# Mutating a minibinder against an Enterobacteriaceae ATP-dependent helicase

Target, an ATP-dependent helicase (possibly a single domain of it): MADNPNLSSPLPDVFSPATRDWFLRAFKQPTAVQSQTWHVAARGEHALVIAPTGSGKTLAAFLYALDQLFREGGEDTREAHKRKTSRILYISPIKALGTDVQRNLQIPLQGIADERRRRGETEVNLRVGIRTGDTPAQERSKLTRNPPDILITTPESLYLMLTSRARETLRGVETVIIDEVHAVAGQ

Starting binder: MDDKLDYYEFYIFKRKKGDSFRDVRRIIQALLKLLDFLKNGKLDKKDIKKIEELLKDFKVIRFDEDERR

Modelled complex:
Amino acid sequence: MADNPNLSSPLPDVFSPATRDWFLRAFKQPTAVQSQTWHVAARGEHALVIAPTGSGKTLAAFLYALDQLFREGGEDTREAHKRKTSRILYISPIKALGTDVQRNLQIPLQGIADERRRRGETEVNLRVGIRTGDTPAQERSKLTRNPPDILITTPESLYLMLTSRARETLRGVETVIIDEVHAVAGQ
Amino acid sequence: MDDKLDYYEFYIFKRKKGDSFRDVRRIIQALLKLLDFLKNGKLDKKDIKKIEELLKDFKVIRFDEDERR
Repeated sequence: MADNPNLSSPLPDVFSPATRDWFLRAFKQPTAVQSQTWHVAARGEHALVIAPTGSGKTLAAFLYALDQLFREGGEDTREAHKRKTSRILYISPIKALGTDVQRNLQIPLQGIADERRRRGETEVNLRVGIRTGDTPAQERSKLTRNPPDILITTPESLYLMLTSRARETLRGVETVIIDEVHAVAGQ
Repeated sequence: MDDKLDYYEFYIFKRKKGDSFRDVRRIIQALLKLLDFLKNGKLDKKDIKKIEELLKDFKVIRFDEDERR
């Protein structure tokens, strides 16, 4: 039985109040792409999304999964050793895009955290990490010992992780996002 | 900055309740093979069936340019 049966509104039903309030303050309303993607994600279903640039890709792809992590972190986040795994795996076909995605993610991460603070909710600090062929060995070791909540990587780096001890940092992945598939196909 | 034909596409896979990591790993590997096929155009016959089954479960969300209805 659903606690909130509001079926026509794409935003209030699927997000915590802090995420909803942050989003609506920052943007007046979701794009159609965002709304439909979030509804599909909230049903636990997989999605293939194709839309024009400028229609809110980062939030369409990430916001539902980020909201889930904030909700879970509010319960028992001081148990950092329980988070020995990344939860969101983002795969970029080219390594140059990972830095942009990381920067774009800081906006909702900071905004939601700030809204939770305003609302008196438990502080949750989600970490983003990048692992590509350009990532120095020292940083790769840090990512293995203390995996980020959101891991941005490339297909090549992911193949290497799956064949090494770093595979253990992926055991808790709940959401996989693969981006820019069209750009890869065009080669 | 003037790329009028630019659009994006991405896949979101949601892990099902009860799925083991072995199941998730197999799906990640299938998605990586899909990417390799789109890049290089080669795919083993046994992988084709797995990818077709995976894509059958994806909800396709497609929007055209500003003709939203």

All structures and outcomes here are a model's predictions, plausible but untested by experiment.

## 1. F21Q/D64Y

With binder mutations F21Q/D64Y, the variant ranks far lower than the start, which remains the working design. F21, on the binder's helix, lies against target R167, L170 and R171, whereas glutamine reaches only R171. Loop position 64 just grazes target P52 either way, so the lost aromatic surface is the likelier cause.

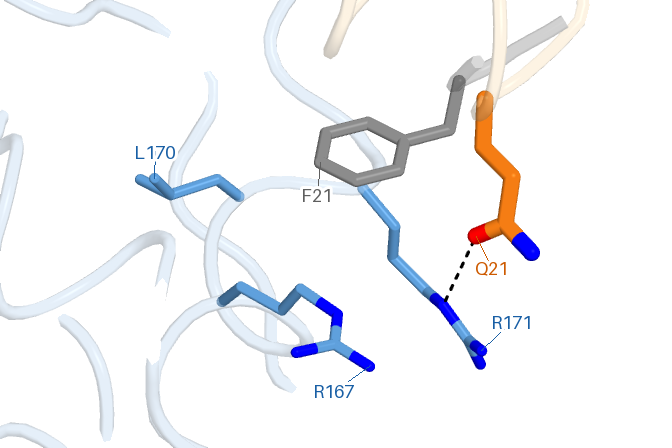
F21Q beside target R167, L170 and R171, with the old side chain gray, the new one orange and target residues blue. Each close-up shows one of several predicted models, with close polar atoms joined by dashes; the text goes by what most predictions agree on, which may be fewer bonds.

## 2. E9I/R62D

E9I/R62D leaves predicted affinity about level and is not kept. In the binder's first strand, isoleucine gives up the glutamate's contacts with target V181 and H182 but retains the backbone hydrogen bond to target E180. Position 62, in the second strand, touches target I50 with either charge. Neither original side chain looks essential.

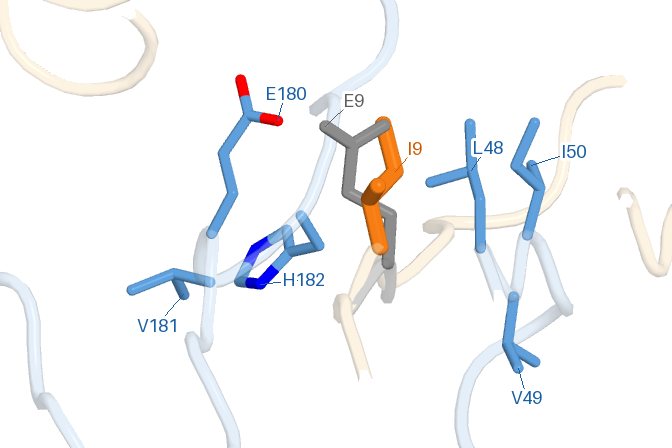
E9I near target I50, E180, V181 and H182.

## 3. K14R/F21L

Predicted affinity falls sharply with K14R/F21L. At the end of the first strand, arginine preserves the lysine's hydrogen bonds to target H46 and T175. Leucine at 21, like glutamine earlier, loses target R167 and L170. Hydrophobicity alone may be insufficient there without the ring's reach.

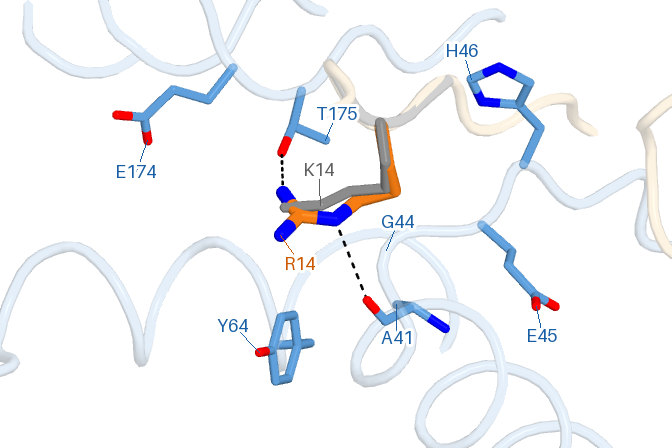
K14R among target G44, E45, H46, Y64 and T175.

## 4. E9Q/K59L

E9Q/K59L ranks lower. Glutamine adds a hydrogen bond to target E180, and leucine in the second strand keeps the lysine's contacts with target V40 and E45. Nearby, binder F10, Y11 and I12 each lose some packing. That loosening, or removing a positive charge beside target E45, might outweigh the new bond.

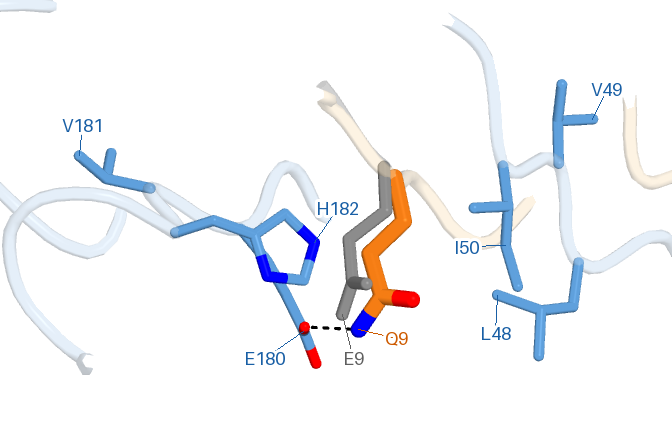
E9Q near target L48, I50, E180 and H182.

## 5. Q29R/I61L

Q29R/I61L ranks higher and becomes the working design. On the helix, arginine rests against target L162, which glutamine only brushed, probably using the nonpolar stretch of its long side chain. In the second strand, leucine keeps target Q36, V40 and V49 while losing T37, and binder F63 gains contact with target V49. Either mutation could account for the improvement.

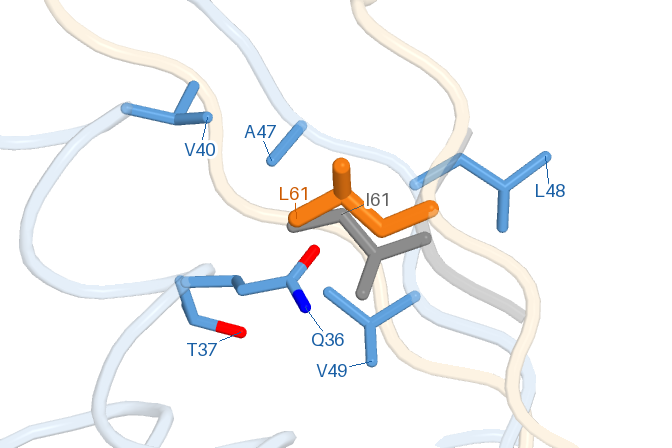
I61L beside target Q36, T37, V40 and V49.

## 6. L32F/E65Q

With L32F/E65Q, predicted affinity falls relative to the new working design. Helix residue L32 meets target I91, P155 and L158, and phenylalanine trades I91 for Y159. Loop position 65 stays on the fringe of target P52. The bulkier ring may fit this hydrophobic patch less well.

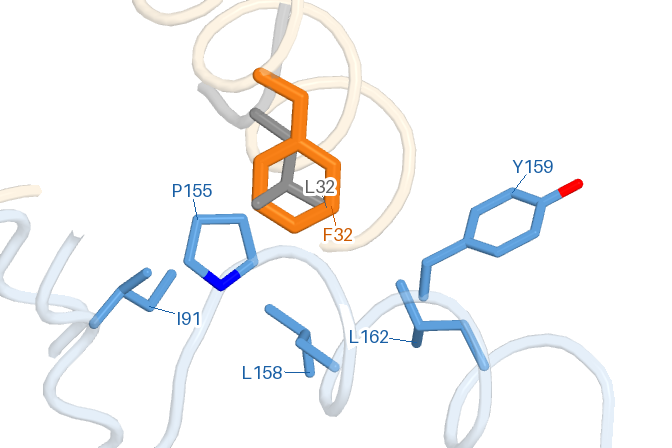
L32F against target I91, P155, L158 and Y159.

## 7. R15F/L38M

R15F/L38M ranks much lower. R15, in the loop after the first strand, hydrogen-bonds to the backbone of target R171 and V173. Phenylalanine has no side-chain donor and loses both bonds, although it touches target V176. Methionine at 38 adds a contact with target E180, which apparently cannot compensate.

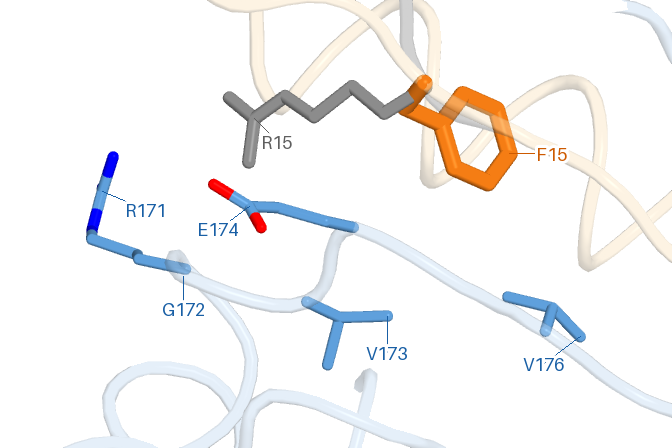
R15F near target R171, V173, E174 and V176.

## 8. F13Q/L31I

For F13Q/L31I, predicted affinity falls steeply. F13 sits against target H46 and V176 and pairs with the V176 backbone. Glutamine loses that pairing and lies by target G44 and H46, while helix position 31 still touches target I178. The binder's pose shifts, and the backbone bond to target A51 passes from binder Y8 to Y7. The ring probably helps hold the strand in register.

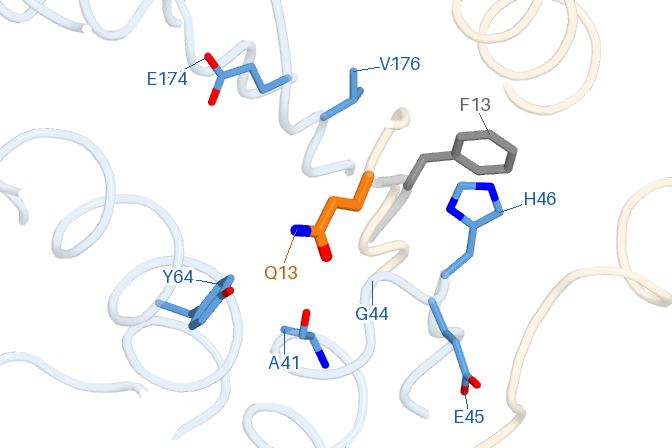
F13Q among target G44, H46 and V176.

## 9. I12Y/R15Q

I12Y/R15Q also ranks far lower. Tyrosine keeps the strand's backbone bond to target A47 but leaves A61 for A41, T175 and I177, perhaps because it is too large for the isoleucine's spot. Glutamine at 15, though polar, loses the bonds to target R171 and V173. Both mutations are plausible causes.

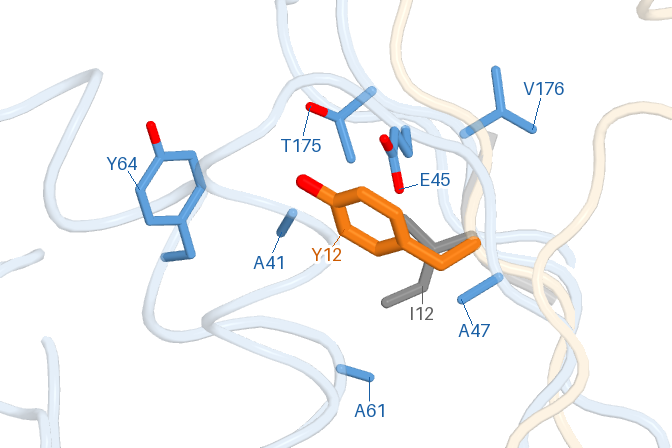
I12Y near target A41, A47, A61 and T175.

## 10. Y8I/R62Q

Predicted affinity hardly moves with Y8I/R62Q, so the working design stands. Isoleucine keeps the first strand's backbone bond to target A51 and still touches T53 and K57. Glutamine at 62 still meets target I50. The ring at 8 seems dispensable, and position 62 again tolerates a change of charge.

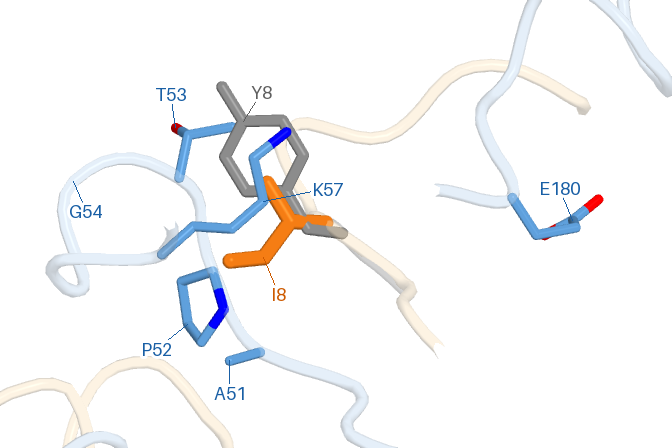
Y8I beside target A51, P52, T53 and K57.

## 11. R15N/K59N

R15N/K59N brings a large fall in predicted affinity. Asparagine at 15 keeps the bond to target V173 but not R171. At 59, it removes a positive charge near target R43 and adds hydrogen bonds to target E45 and H46, although binder L61 loses target V40. The shortened side chain at 15 may matter more than those gains.

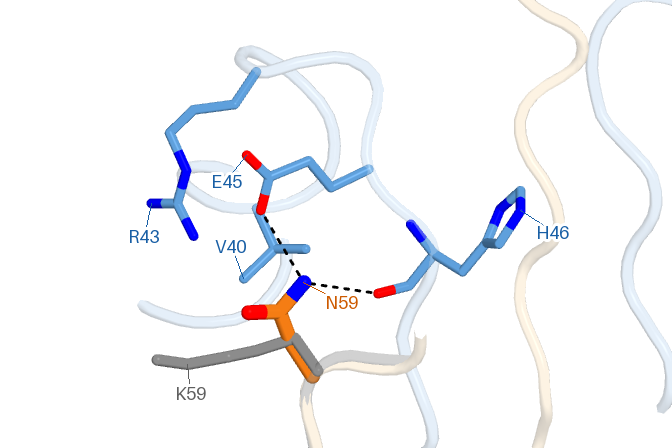
K59N near target V40, R43, E45 and H46.

## 12. R15T/R29W

R15T/R29W ranks far below the working design. Threonine misses the backbone of target R171 and V173, and tryptophan at 29 contacts target Y159 in place of L162. Every replacement of R15 so far loses the R171 bond and fares badly. Each has a second mutation, but the pattern suggests that arginine's length and donor groups matter.

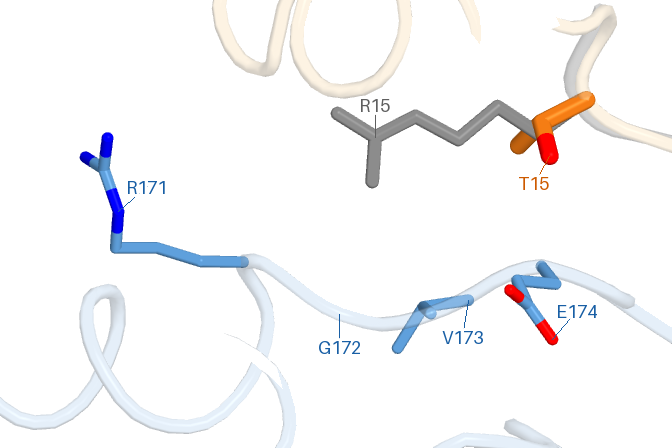
R15T beside target R171, V173 and E174.

## 13. D6E/V60L

D6E/V60L ranks about the same and is not carried forward. Loop position 6 bonds to target T53 through its backbone, which a longer side chain need not disturb. In the second strand, leucine touches target I50 as well as L48, with no evident benefit.

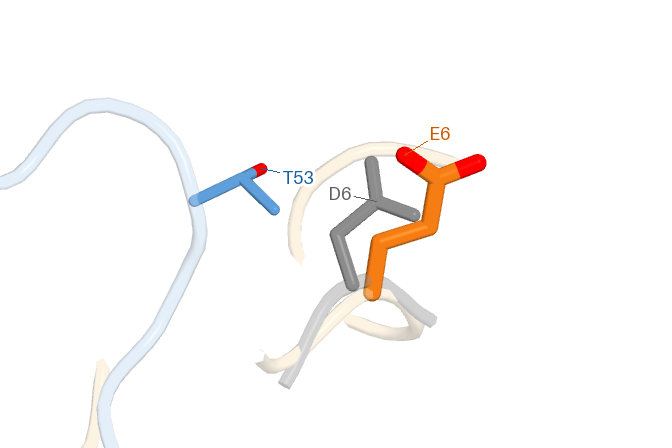
D6E next to target T53.

## 14. E9R/I28K

With E9R/I28K, predicted affinity falls drastically. The model cannot place this binder reliably, so its new contacts are unknown. In the working design, E9 lies by target I50 and E180, and helix residue I28 meets target L89 and L158. Putting a charge against those leucines is probably costly, though the charge reversal at 9 may contribute.

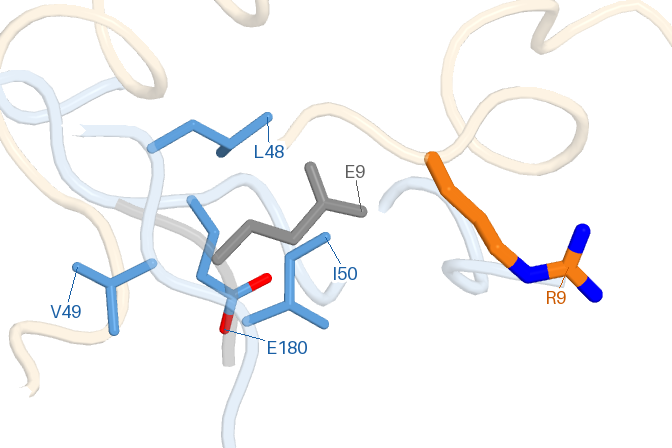
E9R near target I50 and E180, with the variant laid onto the earlier design's pose.

## 15. F21Q/L61D

F21Q/L61D ranks far lower, again without a dependable binding pose. It repeats the suspect loss of F21 and puts a carboxylate where leucine covered target Q36, V40 and V49. Burying that charge would be expensive, and aspartate is also a poor strand former.

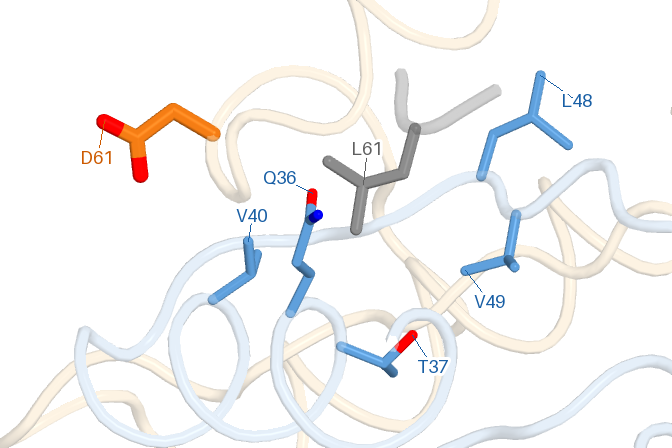
L61D near target Q36, V40 and V49, with the variant laid onto the earlier design's pose.

## 16. Y8D/V24F

Predicted affinity rises with Y8D/V24F, and both mutations join the working design. Aspartate keeps the backbone bond to target A51 and forms a salt bridge with target K57. On the helix, valine had no consistent partner, while phenylalanine reaches target V173 and V176. Charge pairing and added hydrophobic contact are both credible explanations, and this variant cannot separate them.

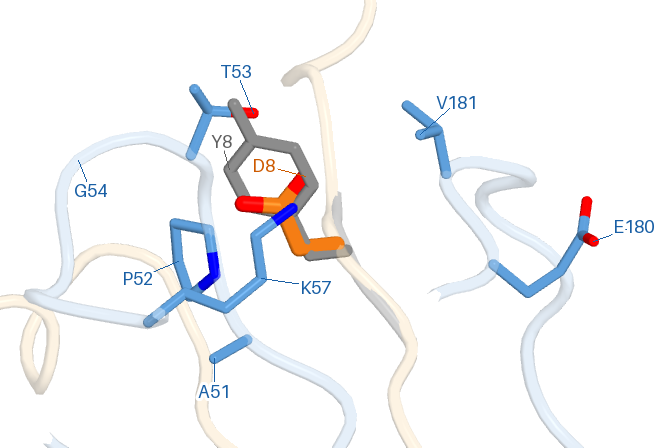
Y8D beside target A51, P52, T53 and K57.

## 17. E9I/F58W

E9I/F58W ranks lower than the updated working design. Isoleucine swaps target L48 for I50 and E180, keeping the backbone bond. Tryptophan, in the loop before the second strand, touches target H46, A47 and L48 just as phenylalanine did. E9I was tolerated in an earlier pairing, which casts some suspicion on the larger ring, but the contacts do not explain the drop.

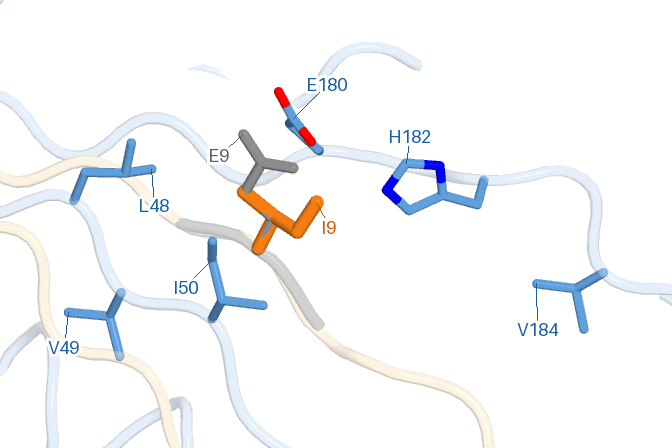
E9I near target L48, I50 and E180.

## 18. L32E/L38M

L32E/L38M lowers the ranking greatly. Glutamate hydrogen-bonds to the backbone of target Y159 but loses P155, and binder R25 and R29 both lose target L162. Methionine at 38 only skims the target. A charge in this hydrophobic patch is the likelier problem, although L38M appears in another poor variant and cannot be cleared.

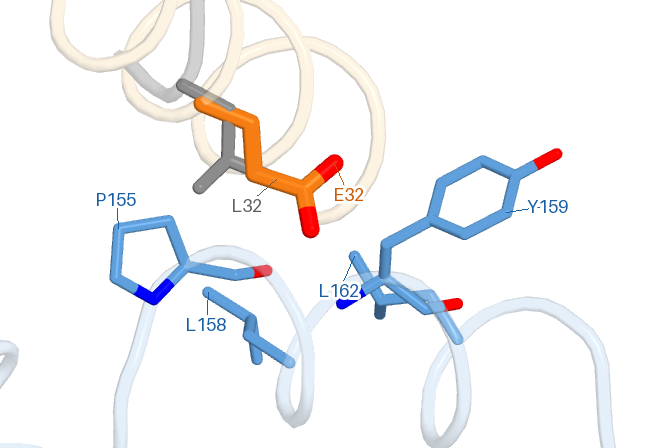
L32E against target P155, L158, Y159 and L162.

## The final design and what this target wants

The best design overall is variant 16, carrying Y8D/V24F/Q29R/I61L, and it ranks far higher than the start with a confidently predicted interface.

Final binder: MDDKLDYDEFYIFKRKKGDSFRDFRRIIRALLKLLDFLKNGKLDKKDIKKIEELLKDFKVLRFDEDERR

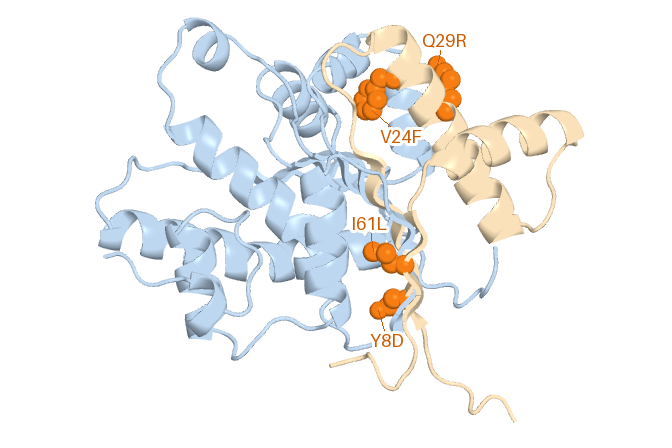
The final complex, with the target pale blue, the binder pale orange and side chains that differ from the start as orange spheres.

The predictions favor a binder whose strands pair with the target's backbone. The first strand bonds to target A47, V49 and A51 on one side and V176, I178 and E180 on the other, while the second bonds to target H46, L48 and I50. Along them, the favored side chains are an aromatic at binder position 13, medium aliphatics at 12 and 61, and possibly an acid at 8 facing target K57. Arginine is preferred at loop position 15, where it reaches the backbone of target R171 and V173.

On the binder's helix, the predictions favor phenylalanine at 21 and 24, aliphatics at 28 and 32 against the patch around target L158, and arginine at 29 over target L162. Positions 6, 60 and 62 appear more forgiving.

Since every mutation comes paired with another, the cautions are inferences too. Avoid charges at 28, 32 and 61, extra bulk at 12, 32 and 58, and replacing F13, R15 or F21.